Engineer: A loop valine, just past the end of a strand, stands out at this site on sporulation protein YabP from a Bacillota bacterium.

The target sequence is: MKGVLLLDDKKVAGNKHEVVLLNRERLTVDGIINVESFDEHEAILETEAGVLEIRGRQLHVKELNVDVGSLIIEGFIQSLEYTAEPGSKRKGLFGRLLK

The starting 80-residue minibinder is: MRRRRVYRLPFNFYFEKEGDETIIRAKRSEYVEDNPELEEIYEEMKELREELPDDYREFLRRLFRIRRRYQRLKRRLERQ

The two are predicted to dock like this:
Amino acid sequence: MKGVLLLDDKKVAGNKHEVVLLNRERLTVDGIINVESFDEHEAILETEAGVLEIRGRQLHVKELNVDVGSLIIEGFIQSLEYTAEPGSKRKGLFGRLLK
Amino acid sequence: MRRRRVYRLPFNFYFEKEGDETIIRAKRSEYVEDNPELEEIYEEMKELREELPDDYREFLRRLFRIRRRYQRLKRRLERQ
């Protein structure tokens, strides 16, 4: 078991990307380079660690810190998936079938 | 002991829910270093604050596109 009771990111320097999920209701994401899309069912974020796809329901932004590139997203979180490597970005033009 | 420049964007934005509405607030950053090469980025941030999109999802898209260009330029400035 990874003891992530406290991820104190002050000790890990550099270009970090961290995701903290609480109760599948609150998601904190940092290291965000770009927001490709965001709606109440899906968020697609380009991050320092790749393209992160977040799926859920009633997703909305609670807070945003532009300097660090962080978002607090609330809602019901169904899945988190990295769909592309860092620097290798995919647009929704080709590979996504959304309903 | 070497000093490093600290670059920041001129505004941070916060989203607050009041009932069924989302309110976008802007708070001025305290230490924004003057740099002629970043002036275009600063102006784009000011324009975004003045011309808020109707949809906060579009606001997020535009904001992070500005931030992305800022980060690339900032990295270039820090590397020389």

How do they meet?

Analyst: That valine, the target's Val66, touches binder Leu9 in a loop and Leu63 and Arg67 on the second helix. The binder's first strand lies near target His60 to Asp67, and the helix also reaches target Ile32 to Phe38. All structures and outcomes here are computed, with no experiment behind them.

Engineer: What does R8M/Y56S do?

Analyst: Predicted binding is weaker. Binder Arg8 rests against target Asp67, and Tyr56, on the second helix, against target Phe38 and Val61. The variant has no reliable pose, so losing either the charge or the ring could be responsible.

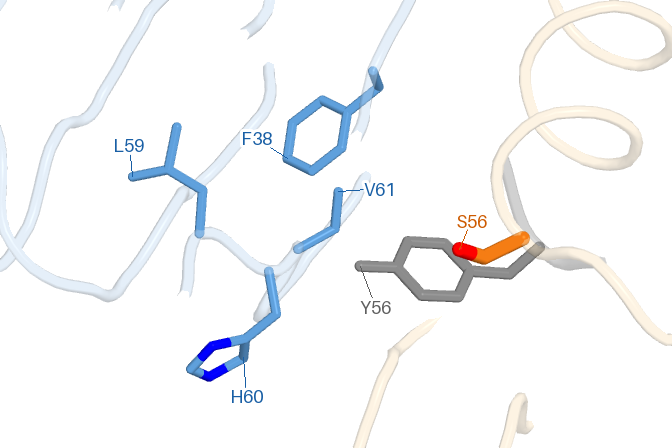
Y56S beside target Phe38, His60 and Val61, with the old side chain gray, the new one orange and target residues blue. Only one of the repeated predictions is pictured each time, with dashes for its possible hydrogen bonds; a bond that most other predictions lack is treated as absent in the text.

Engineer: And F13E/R57Y?

Analyst: It underperforms the start in silico. Binder Phe13 grazes target Leu64, while Arg57 lies on target Phe38. A charge beside leucine may be unwelcome, but the new arrangement is uncertain and neither substitution is isolated.

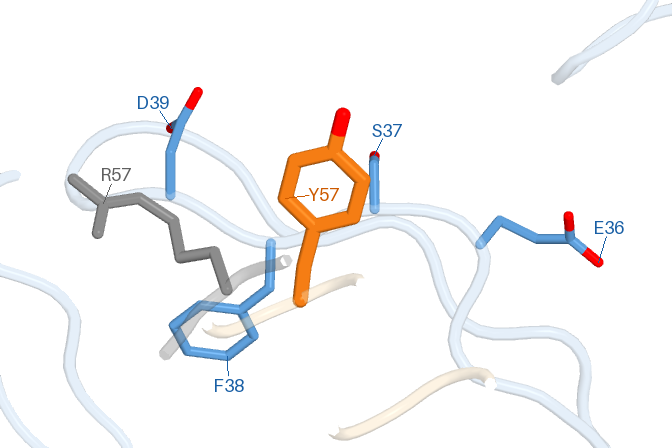
R57Y near target Glu36, Phe38 and Asp39.

Engineer: What about L63A?

Analyst: The modelled interaction gets stronger, and this becomes the working design. Binder Leu63 packs against target Leu64 and Val66, which alanine hardly reaches. Binder Phe13 now settles on both, and Phe15 meets target Glu63, although Arg68 loses its salt bridge to target Glu46. Trimming the helix probably makes room for the strand.

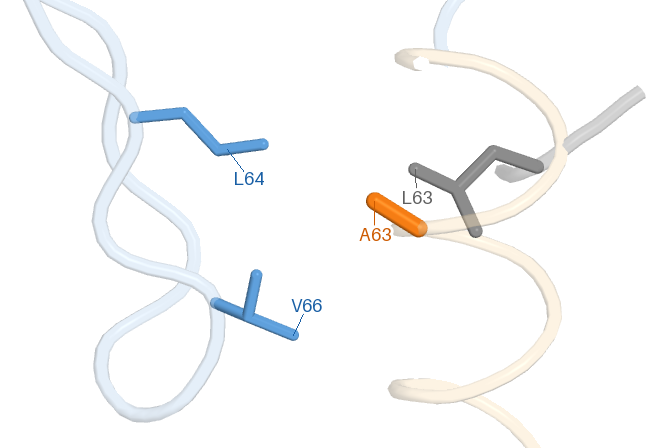
L63A facing target Leu64 and Val66.

Engineer: The next step adds N12I/E18R. How does it fare?

Analyst: The pair is predicted to improve binding, and both are kept. On the binder strand, Asn12 touches target Asn65, whereas isoleucine spans Glu63 and Asn65. Binder Leu9 and Phe11 gain backbone hydrogen bonds with target Asp67 and Val66 respectively, though Tyr56 loses its bond to target Val61. Isoleucine favors strands and may steady this pairing. Binder position 18 makes no lasting contact either way, but its contribution cannot be excluded.

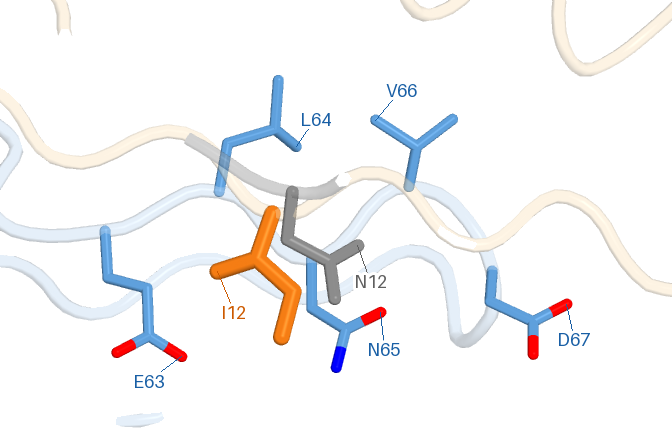
N12I along target Glu63 to Asp67.

Engineer: What happens with Y14R/R67W?

Analyst: Predicted binding is far weaker. Binder Tyr14 lies against target Glu63, and Arg67 hydrogen-bonds to the backbone of target Val66, Asp67 and Val68. Tryptophan could hardly reproduce that network, though the variant cannot be placed reliably and losing the tyrosine may also matter.

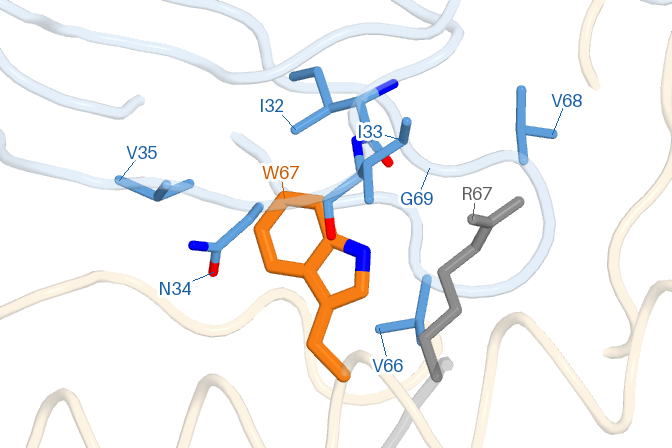
R67W overlaid on the earlier pose, near target Ile32, Val66, Val68 and Gly69.

Engineer: And L60W/Y70H, both on the second helix?

Analyst: The modelled interaction gets much weaker. Binder Leu60 touches target Val35, and tryptophan also reaches Val61, Leu64 and Leu71. Position 70 only brushes target Asp67 in either form. Meanwhile, binder Leu9 loses its hydrogen bonds to Asp67, and Tyr56 leaves target Phe38. The large ring may gain its contacts by displacing others.

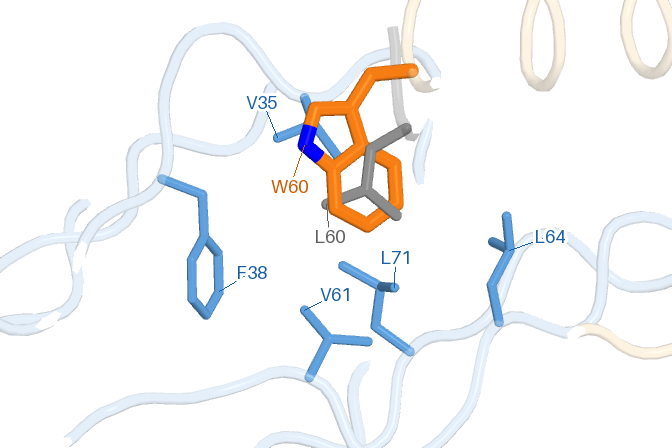
L60W among target Val35, Val61, Leu64 and Leu71.

Engineer: How does I12N/E43L compare?

Analyst: It underperforms the working design by a wide margin in silico. Binder Asn12 keeps target Asn65 but gives up Glu63, and the backbone bonds from binder Leu9 and Phe11 disappear. Position 43, on the binder's first helix, has no steady target contact before or after, so I suspect the reversion.

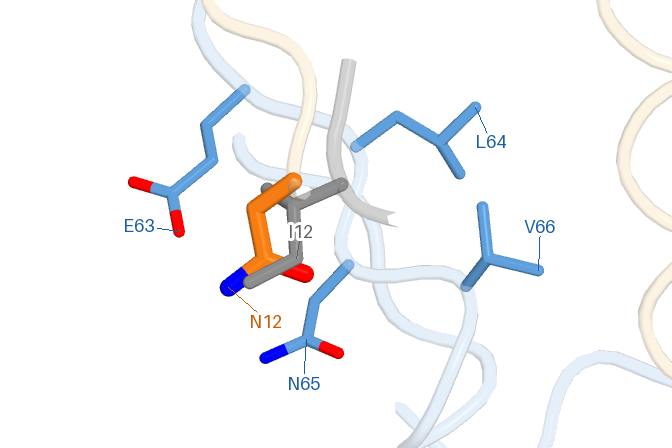
I12N beside target Glu63 to Val66.

Engineer: What about R67K alone?

Analyst: It is predicted to impair binding severely, leaving no dependable pose. Lysine keeps the charge but lacks arginine's flat guanidinium group, which can donate hydrogen bonds in several directions. The backbone of the target's Val66 to Val68 loop apparently needs that geometry.

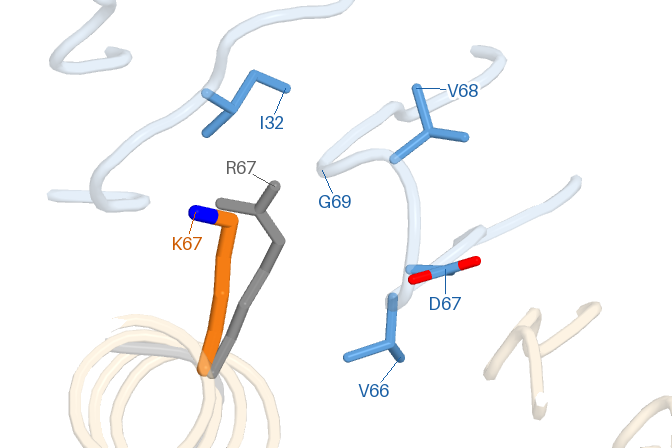
R67K overlaid on the earlier pose, with target Ile32 and Val66 to Gly69.

Engineer: And F11S?

Analyst: Predicted binding is much weaker. Phe11, in the binder loop, packs against target Val66 and pairs with its backbone. Serine could make the same backbone bond, yet no convincing complex emerges, suggesting that the ring holds the loop in place.

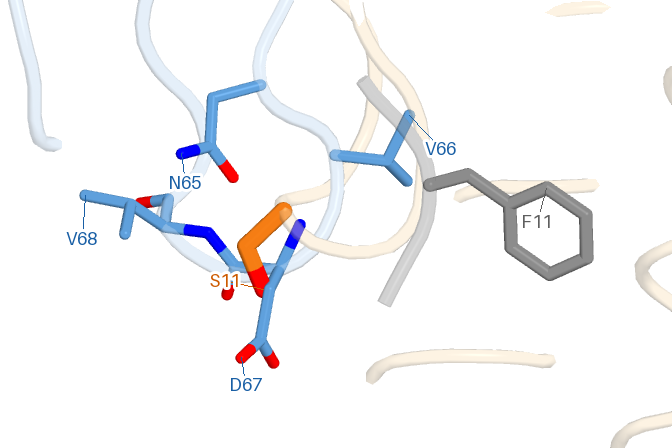
F11S overlaid on the earlier pose, beside target Asn65 to Val68.

Engineer: What comes of I12N/F13L?

Analyst: The modelled interaction becomes far weaker. In the working design, binder Ile12 covers target Glu63 and Asn65, while Phe13 bonds to the backbone of target Leu64 and contacts Leu64 and Val66. Both substitutions might loosen the strand, but the variant's pose is unresolved and their effects cannot be separated.

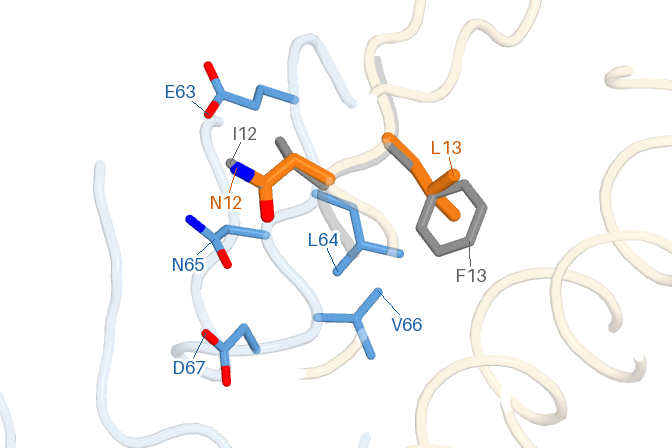
I12N/F13L along target Glu63 to Asp67.

Engineer: What does L9I change?

Analyst: It greatly underperforms in silico. Binder Leu9 touches target Val66 and hydrogen-bonds through its backbone to Asp67, whereas isoleucine keeps no stable contact. Binder Phe15 also loses target Glu63, and new contacts such as Phe11 on target Asp67 do not compensate. The side chains are isomers, so branching next to the backbone probably suits this loop poorly.

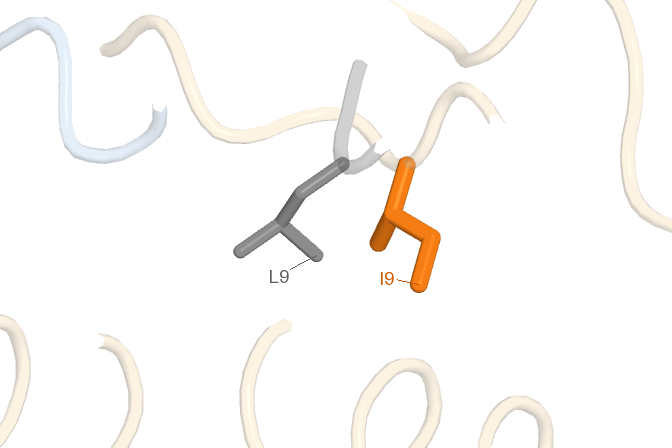
L9I, with the old binder overlaid on the new pose.

Engineer: And F15G/L60H?

Analyst: This step is predicted to impair binding sharply. Binder Phe15 lies across target Val61 to Leu64 and pairs with the backbone of Lys62. Glycine removes the ring and adds flexibility, while histidine puts a polar group where binder Leu60 meets target Val35. Either could hurt, and there is no trustworthy pose to consult.

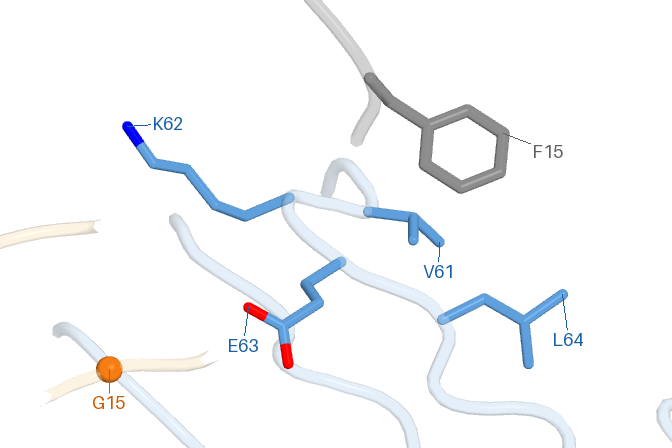
F15G overlaid on the earlier pose, beside target Val61 to Leu64.

Engineer: How about V32P/L60V?

Analyst: Predicted binding is stronger, and both join the working design. Binder position 60 trades target Val35 for Leu71. Binder Arg61 takes up Val35, Phe64 also reaches Leu71, and Tyr56 bonds to the backbone of target Val61 while leaving Phe38. Binder Arg68 loses its bonds to target Ile33 and Asn34. A smaller hydrophobic side chain may let the helix reseat, though Pro32, in a binder loop without steady target contact, could act indirectly.

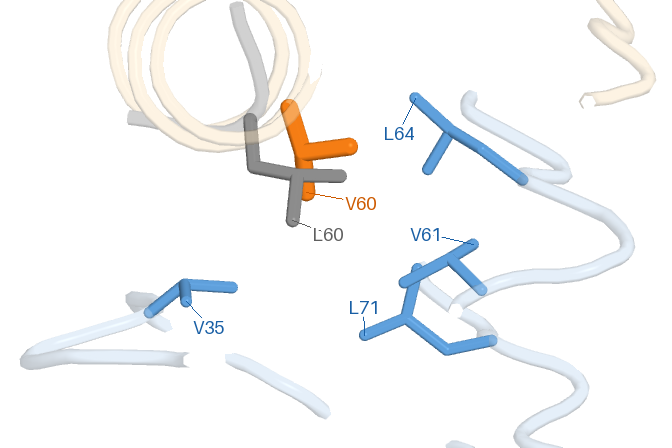
L60V among target Val35, Val61, Leu64 and Leu71.

Engineer: What follows from K17S/R61V?

Analyst: The modelled interaction gets weaker. Serine loses the contact binder Lys17 makes with target His60, and valine only skims target Val35, where binder Arg61 packs. Binder Val60 picks up Val35, but the longer side chains seem to cover these spots better.

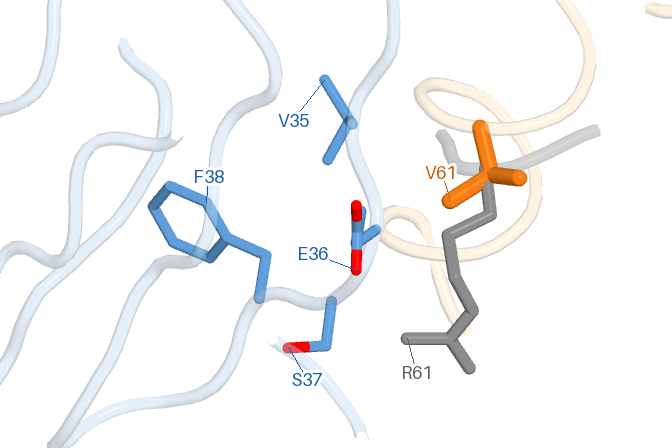
R61V near target Val35 to Phe38.

Engineer: And I12N/Q71E?

Analyst: Predicted binding is far weaker. Binder Asn12 again lacks the contact with target Glu63, and Met45 comes off target Val66. Binder Glu71 just reaches target Asp67, where like charges may repel. Every return to Asn12 fares badly, which implicates it, although it never comes alone.

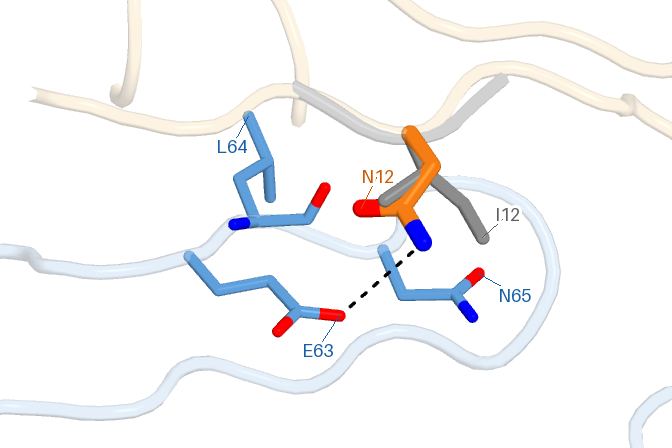
I12N beside target Glu63, Leu64 and Asn65.

Engineer: What about F11S/R57W?

Analyst: It underperforms heavily in silico, with no credible pose. Serine removes the binder's Phe11 ring from target Val66, and tryptophan replaces the arginine lying on target Phe38. F11S alone is very damaging in an earlier step, so this says little about tryptophan.

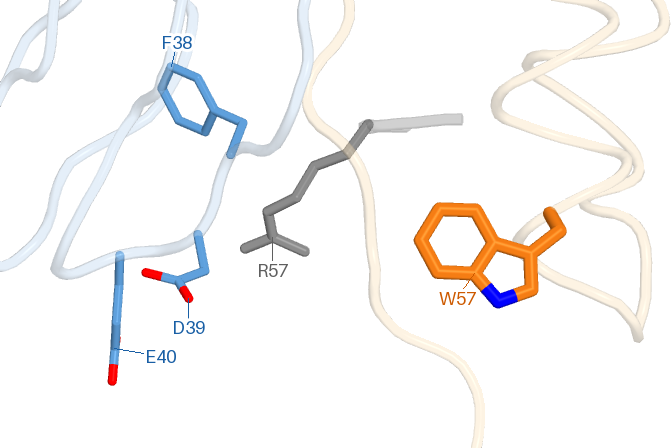
R57W overlaid on the earlier pose, near target Phe38, Asp39 and Glu40.

Engineer: Which design is best overall?

Analyst: The one carrying N12I/E18R/V32P/L60V/L63A. Its predicted binding is far stronger than the start's, and its interface is modelled with confidence.

Its sequence is: MRRRRVYRLPFIFYFEKRGDETIIRAKRSEYPEDNPELEEIYEEMKELREELPDDYREFVRRAFRIRRRYQRLKRRLERQ

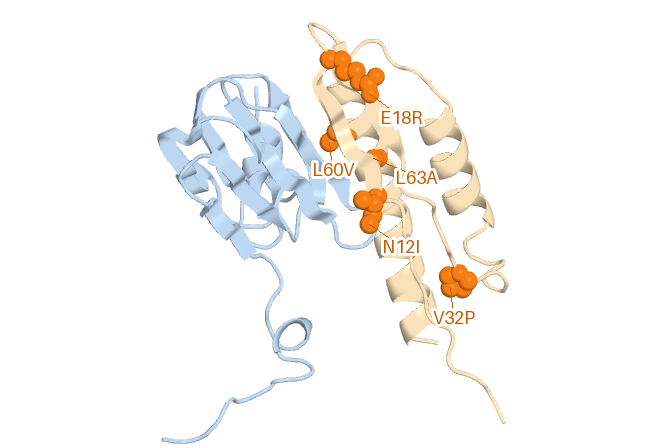
The final complex, with the target pale blue, the binder pale orange and side chains that differ from the start as orange spheres.

Engineer: So what does this target want from a binder?

Analyst: The predictions favor a loop and strand that pair with the backbone of target Lys62, Leu64, Val66 and Asp67. On the binder, that means leucine at 9, phenylalanine at 11, 13 and 15, and isoleucine at 12. On the helix, they favor Arg67 bonding to the target's loop backbone, a small residue at 63, and compact Val60 beside Phe64 on the hydrophobic patch around target Leu71. Long side chains at binder positions 17 and 61 reach target His60 and Val35.

The clearest substitutions to avoid are L9I, F11S and R67K, each predicted to be very harmful alone. Paired substitutions argue, less firmly, against asparagine at 12, bulky or polar residues at 60, and removing the rings at 13, 15 or 56.